Interviewer: How can a small helical binder grip a surface where charged side chains are interspersed with nonpolar ones?

Designer: It has to cover the nonpolar patches without stranding the charges. That is the problem at this helical site on ComR, an HTH-type transcriptional repressor from Pseudovibrio axinellae. Every structure and outcome here is a prediction, and none is measured.

Interviewer: The target sequence is MEFDPDEALDAAIHVFWTKGFEATSTKDLMEAMGLSKSSLYQTFGSKKELFMRSLVRYCAFAGGRERASLDGQKPGKSFIVAMLRALSNPDRFPDDPRGCLLVNSTVELGKRDEEVSAYVNNRLRLSLEMFEGAIRNAQESGEISPEKDHASLARMLVMSIHGLKAMSRLNVDQSDLRPAVEEVLKLLD

The starting minibinder, 63 residues long, is SESEEILKGFNKKASKLKKIFEKKLDKTKLSKAEKLEAFGKIEEEINYNYGKLKNLLEEIESQ

The two are predicted to dock like this:
């Protein structure tokens, strides 16, 4: 009996996103993915290997959307604004008010699992590089004051984004998030 | 619809290509972390190009 591995993996993503890694049982995964225990392990290996594949796919989807939004242009101020405003947009990944799987995984496993730690630390590094580059581009174009420290501002933006993504698990009302996003964006003035 | 068939065909071929790519990675001496990064890059490329194809199909359907 054949199944679509990508559809199964998308189902696993939603389970891990909802319950986290530790609290997710093999039974939870079997039921969500529509697989027998043997099919699950033969295709994906361990629960941990399935989790890593799920996290990688989740991040790849987000990366593809970000790249598409740039349409070949270098990221600048408008990219930063769009990314922050998406945090309070209910249409972003419309079936998930549960925060961000990457942020959730960082909190749960970032200090407890070497493989997860390495992956999430590399995601953080790439994010800081991208935001710092976008700020520099905006400074060169006159959209952001050249007197602002682009490295410090990038760190503040990334920390704010992570906090907002974490808080979205507690408050599903986008009207609570929008004012916070707009205050963060004032940092670019 | 025909557009849905094209998109399904894209995903089917992409799945086969991901398997071939994964086998190629298995023959390298890259670390587990480096292999995950490489697989993430192919996943991202596939998703980006899927989106481009979908946009083209939507443009054609609007004619």
């Amino acid at each position: 009996m054949e199944f679509d591995p990508d559809e199964a993996l998308d189902a696993a993503i939603h389970v891990f996103w909802t319950k986290g890694f530790e609290a997710t049982s093999t039974k939870d995964l079997m039921e969500a993915m529509g697989l027998s225990k043997s099919s699950l392990y033969q295709t994906f290996g361990s629960k941990k290997e399935l989790f890593m594949r799920s996290l990688v796919r989740y991040c790849a989807f987000a990366g593809g959307r970000e790249r598409a939004s740039l349409d070949g242009q270098k990221p600048g101020k408008s990219f930063i604004v769009a990314m922050l405003r998406a945090l309070s947009n209910p249409d972003r990944f419309p079936d998930d008010p549960r925060g961000c799987l990457l942020v959730n995984s960082t909190v749960e496993l970032g200090k407890r699992d070497e493989e997860v730690s390495a992956y999430v630390n590399n995601r953080l590094r790439l994010s800081l590089e991208m935001f710092e580059g976008a700020i520099r581009n905006a400074q060169e174009s006159g959209e952001i004051s050249p007197e602002k420290d682009h490295a410090s501002l990038a760190r503040m933006l990334v920390m704010s984004i992570h906090g907002l993504k974490a808080m979205s698990r507690l408050n599903v009302d986008q009207s609570d998030l929008r004012p916070a996003v707009e205050e963060v964006l004032k940092l670019l003035d | 619809s025909e557009s849905e068939e094209i998109l399904k065909g894209f995903n089917k071929k992409a799945s086969k290509l991901k398997k071939i790519f994964e086998k190629k990675l298995d023959k390298t001496k890259l670390s587990k972390a480096e292999k995950l990064e490489a697989f993430g890059k192919i996943e991202e490329e596939i998703n980006y190009n899927y989106g481009k194809l979908k946009n083209l199909l939507e443009e054609i359907e609007s004619q």

Where do they meet?

Designer: Mainly along the binder's second helix, with some salt bridges from its first. Edits are always in the binder, and the partners a residue touches are always in the target.

Interviewer: Take K18L/K32N/E45P/N47M. What does it replace?

Designer: Binder residues Lys18, Lys32 and Glu45 form salt bridges with the target's Asp6, Glu115 and Arg67, respectively, while Asn47 rests on Phe61. The mutant ranks far worse than the start, with no reliable pose. Removing charge pairs and putting proline in a helix could both hurt, but their effects cannot be separated.

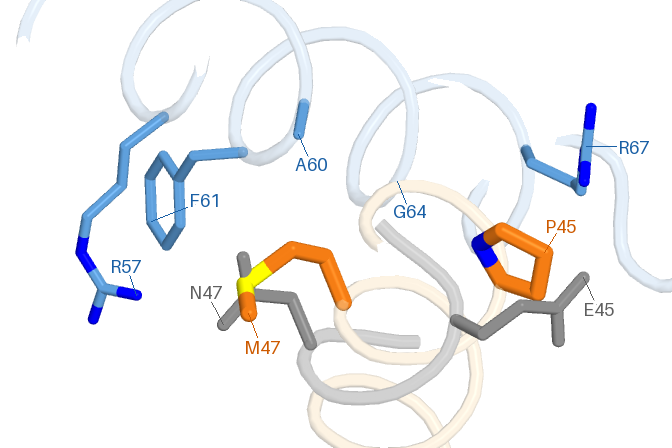
N47M and E45P near target Arg57, Phe61 and Arg67, with old side chains gray, new ones orange and target residues blue. Only one of the repeated predictions is pictured each time, with dashes for its possible hydrogen bonds; the description keeps to bonds found in a majority of the models.

Interviewer: What about G51F?

Designer: Gly51, in the second helix, has no lasting contact. Predicted affinity is far higher, and this becomes the current lead. Phe51 lies against the target's Phe61 and Arg65, probably covering surface that glycine leaves bare. Binder Lys52 also gains contact with Ala68, while Lys32 gives up its Glu115 salt bridge and meets Glu49.

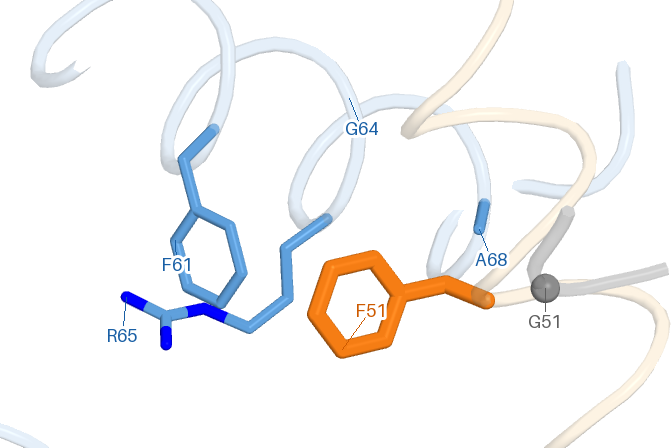
G51F beside target Phe61, Gly64, Arg65 and Ala68.

Interviewer: And S15T, in the first helix?

Designer: Ser15 hydrogen-bonds to the target's Asp6. Predicted affinity is about the same, so the edit is not kept. Threonine preserves that bond and leans on Pro5 and Asp6, apparently adding little.

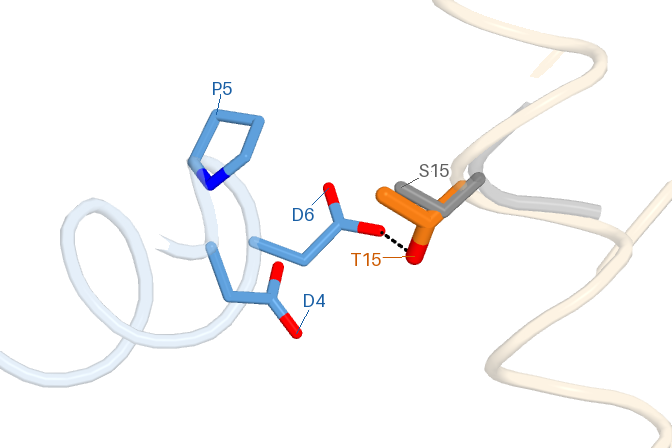
S15T beside target Asp4, Pro5 and Asp6.

Interviewer: How does F51M compare?

Designer: It replaces the ring lying on the target's Phe61 and Arg65. The mutant ranks about level, and the current lead keeps phenylalanine. Methionine holds Arg65 but not Phe61, suggesting that a long nonpolar side chain can serve without being aromatic.

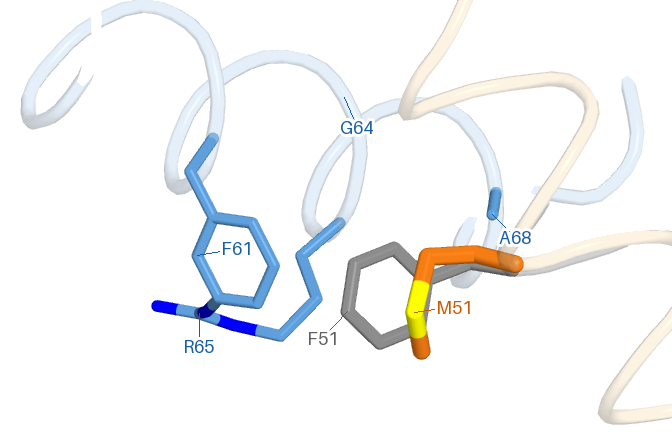
F51M with target Phe61, Arg65 and Ala68.

Interviewer: What happens with G40Y?

Designer: Gly40, in the second helix, only grazes the target's Val56 and Ala60. There is no clear predicted gain or loss, and glycine stays. Tyrosine reaches Val56, Cys59, Ala60 and Arg123, but binder Lys32 leaves Glu49 and Leu36 leaves Arg53. Those changes may cancel.

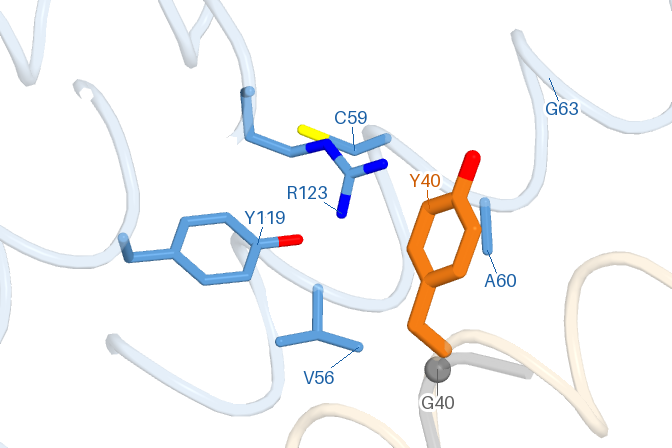
G40Y among target Val56, Cys59, Ala60 and Arg123.

Interviewer: Consider S15A/N47D/F51D/K52V.

Designer: In the current lead, Ser15 bonds to the target's Asp6, Asn47 touches Phe61, Phe51 covers Phe61 and Arg65, and Lys52 meets Ala68. The modelled interface deteriorates sharply, and the edits are dropped. The binder shifts, and none of the new residues holds a contact. Burying aspartates against Phe61 would be costly, a plausible but unisolated cause.

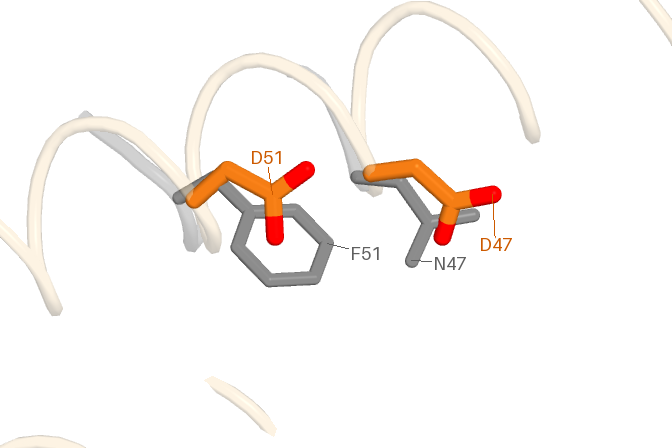
F51D and N47D, with the old binder overlaid on the new pose and no target residue near enough to draw.

Interviewer: What does E22P do?

Designer: It removes a first-helix glutamate that pairs with the target's Arg53. The edit is predicted to impair binding and is set aside. Proline finds no stable partner and lacks the backbone amide hydrogen that helices use, so the lost salt bridge, helix strain or both may be responsible.

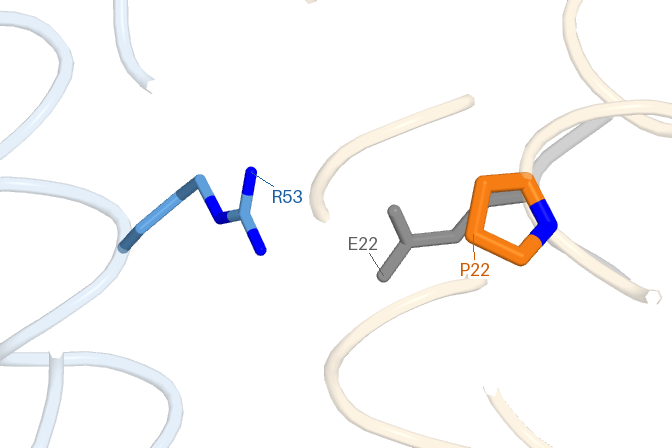
E22P beside target Arg53.

Interviewer: How about K35R/E37I/N47G/S62A?

Designer: Among these second-helix residues, only Asn47 has a steady partner, the target's Phe61; Glu37 no longer has its starting salt bridge with Arg123. This mutant ranks worse, leaving the current lead in place. Arg35 and Ala62 make no lasting contact, Ile37 brushes Tyr119 and Asn122, and Gly47 merely skims Gly64. Glycine gives up Phe61 and may loosen the helix, though it is not tested alone.

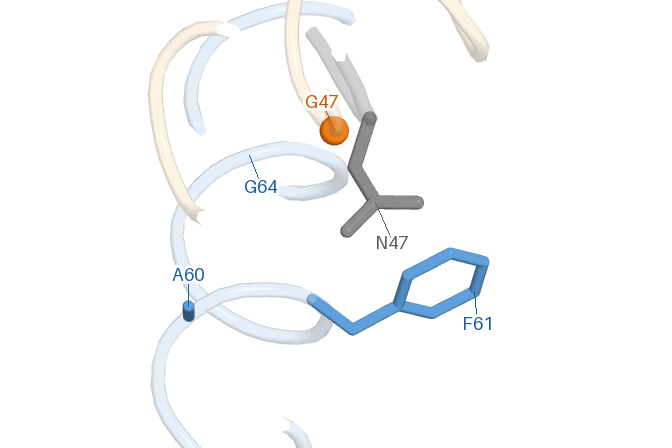
N47G near target Ala60, Phe61 and Gly64.

Interviewer: And A33V/E37I/I42L/N47A?

Designer: Again only Asn47, on the target's Phe61, has a steady contact beforehand. The result is a predicted gain, and all these edits join Phe51 in the current lead. Val33 settles against Glu115, Ala118 and Tyr119, and Ile37 against Tyr119 and Asn122. Ala47 keeps Phe61, while Leu42 has no regular partner. Nonpolar cover around Tyr119 and a helix-friendly alanine may both help. No edit earns individual credit, and E37I also appears in the previous mutant.

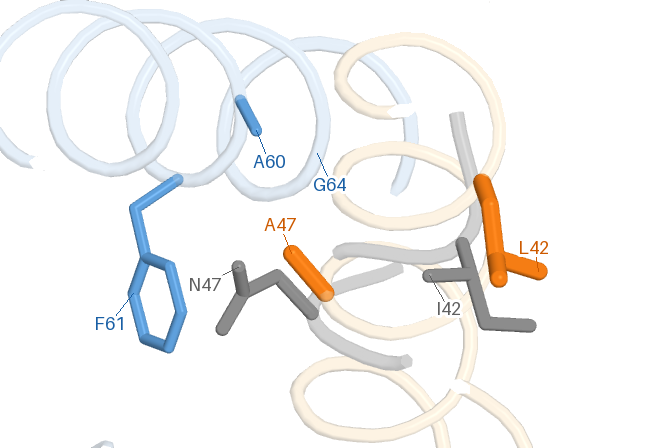
N47A and I42L, with target Ala60, Phe61 and Gly64.

Interviewer: What does L36K/F39V/G40S/E44Q change?

Designer: Binder Leu36 sits on the target's Met52, Val56 and Glu115, and Phe39 on Arg53. Gly40 grazes Val56 and Ala60, while Glu44 lies over Ala60 and Gly63 and pairs with Arg67. Predicted affinity is far lower, so nothing carries forward. Yet polar contacts appear: Lys36 pairs with Glu49 and Glu115, Ser40 hydrogen-bonds to Tyr119, and Gln44 to Arg123. Such bonds compete with water and may not repay the lost packing on Met52 and Arg53 or the broken salt bridge.

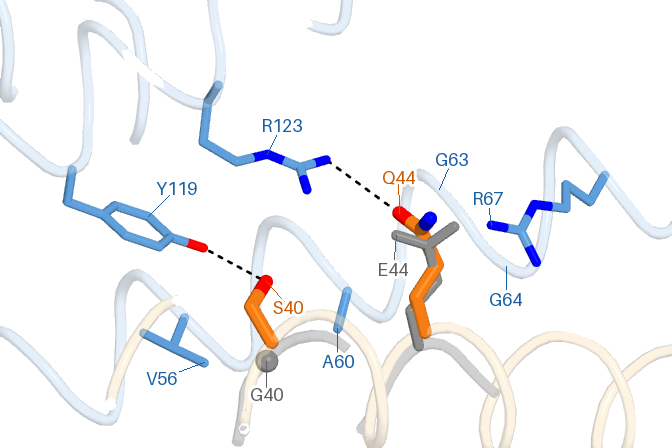
E44Q and G40S near target Ala60, Arg67, Tyr119 and Arg123.

Interviewer: What about S15A alone?

Designer: Ser15 now makes only glancing contact with the target's Asp6. The ranking is essentially unchanged, and serine remains. Alanine has no steady partner, so this position seems to contribute little, consistent with the threonine result.

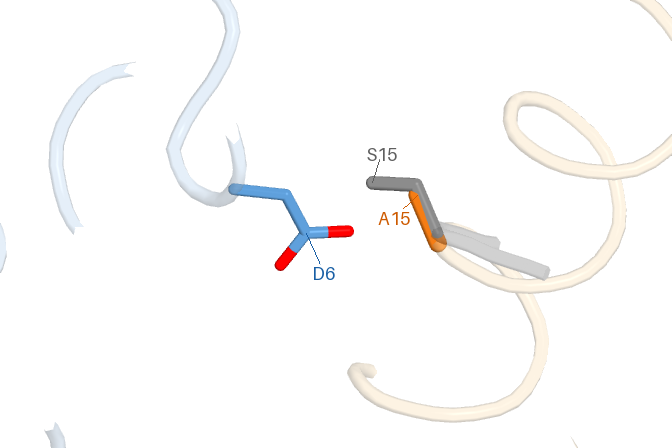
S15A beside target Asp6.

Interviewer: And F51G?

Designer: This takes away the ring on the target's Phe61 and Arg65. The modelled interface deteriorates, and phenylalanine is retained. Glycine holds neither partner. Together with the methionine result, that suggests a need for nonpolar bulk, perhaps helped by a steadier helix.

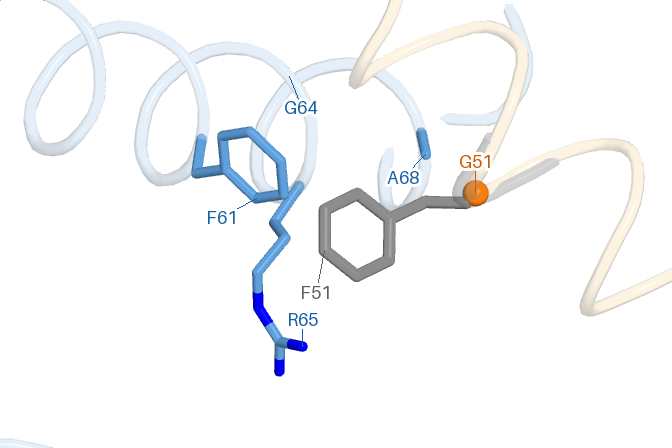
F51G with target Phe61, Gly64 and Arg65.

Interviewer: How does K18H/I37Y/Y48W/F51Q fare?

Designer: Binder Lys18 pairs with the target's Asp6, though close to the like charge of Arg57. Ile37 contacts Tyr119 and Asn122, Tyr48 lies on Arg67 and Ala68, and Phe51 covers Phe61 and Arg65. The mutant brings a large predicted loss and is discarded. His18 hydrogen-bonds to Asp6, Tyr37 adds a bond to the Ala118 backbone, Trp48 keeps the same partners, and Gln51 touches Arg65 and Ala68. The lost salt bridge and polar residue at 51 are suspects. Leaving Phe61 is unlikely to explain it alone, since methionine does that too.

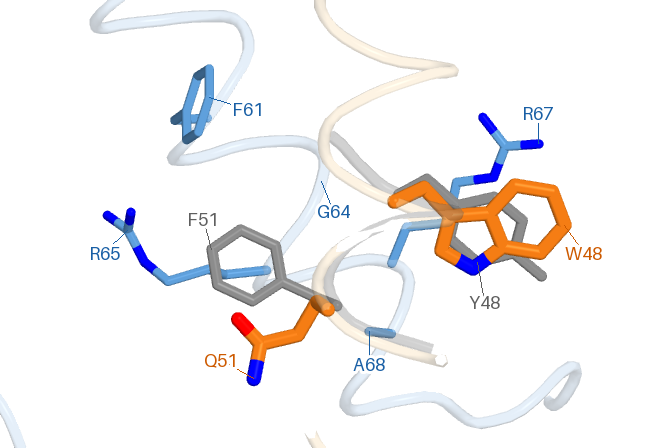
F51Q and Y48W near target Phe61, Arg65, Arg67 and Ala68.

Interviewer: Take K32D/E43Q/E44A/E45I.

Designer: Binder Lys32 rests on the target's Glu115, Glu43 pairs with Arg57, and Glu44 and Glu45 both pair with Arg67. The combination is predicted to impair binding severely and is not adopted. No dependable pose emerges, so new contacts are unknown. Stripping the arginines of their partners while putting an acid near Glu115 probably spoils the charge match.

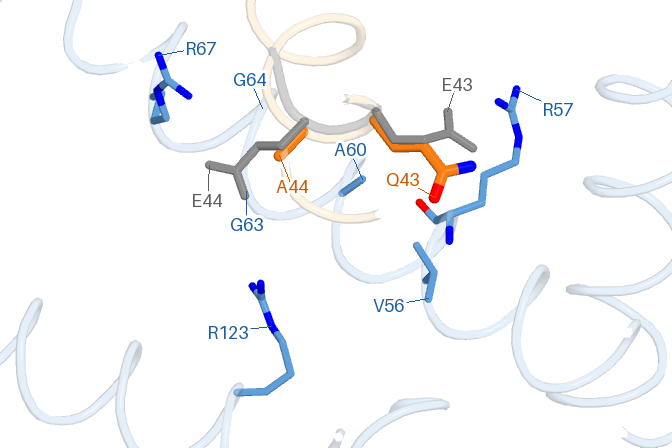
E44A and E43Q overlaid on the earlier design's pose, near target Arg57, Ala60 and Arg67.

Interviewer: What about E45D?

Designer: Glu45 forms a salt bridge with the target's Arg67. Predicted affinity hardly moves, and the current lead stands. Aspartate keeps the bridge, so side-chain length seems to matter little here.

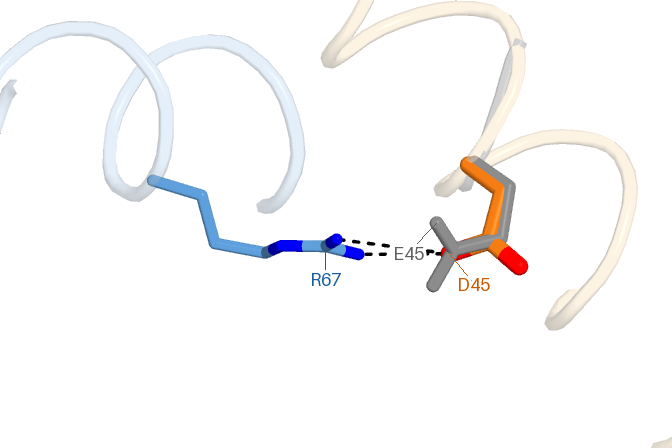
E45D beside target Arg67.

Interviewer: Which design is best overall?

Designer: The one carrying A33V/E37I/I42L/N47A/G51F, which ranks far better than the start and has a confidently predicted interface. Its sequence is SESEEILKGFNKKASKLKKIFEKKLDKTKLSKVEKLIAFGKLEEEIAYNYFKLKNLLEEIESQ

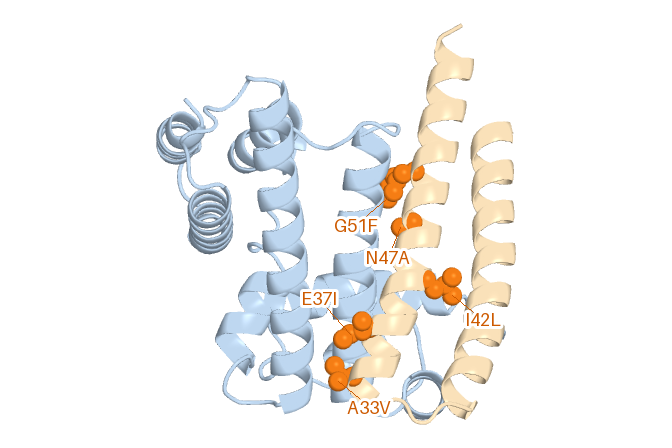
The final complex, with the target pale blue, the binder pale orange and side chains that differ from the start as orange spheres.

Interviewer: So what does this target want from a binder?

Designer: The predictions most clearly favor a large nonpolar side chain at binder position 51, phenylalanine or methionine, by the target's Phe61 and Arg65. With evidence only from combined edits, they favor Val33 and Ile37 around Tyr119, alanine at 47 against Phe61, and keeping Leu36 on Met52 and Val56 and Phe39 on Arg53. Binder Tyr48 adds cover over Arg67 and Ala68.

They also favor complementary charges: binder acids at 22 for Arg53, at 43 for Arg57 and at 44 and 45 for Arg67, with lysines at 18 near Asp6 and 32 near Glu115. Small residues are interchangeable at 15, and extra bulk at 40 brings no predicted gain. The things to avoid are proline in these helices, glycine at 51 and probably 47, removing the acids together, and trading nonpolar packing for polar contacts.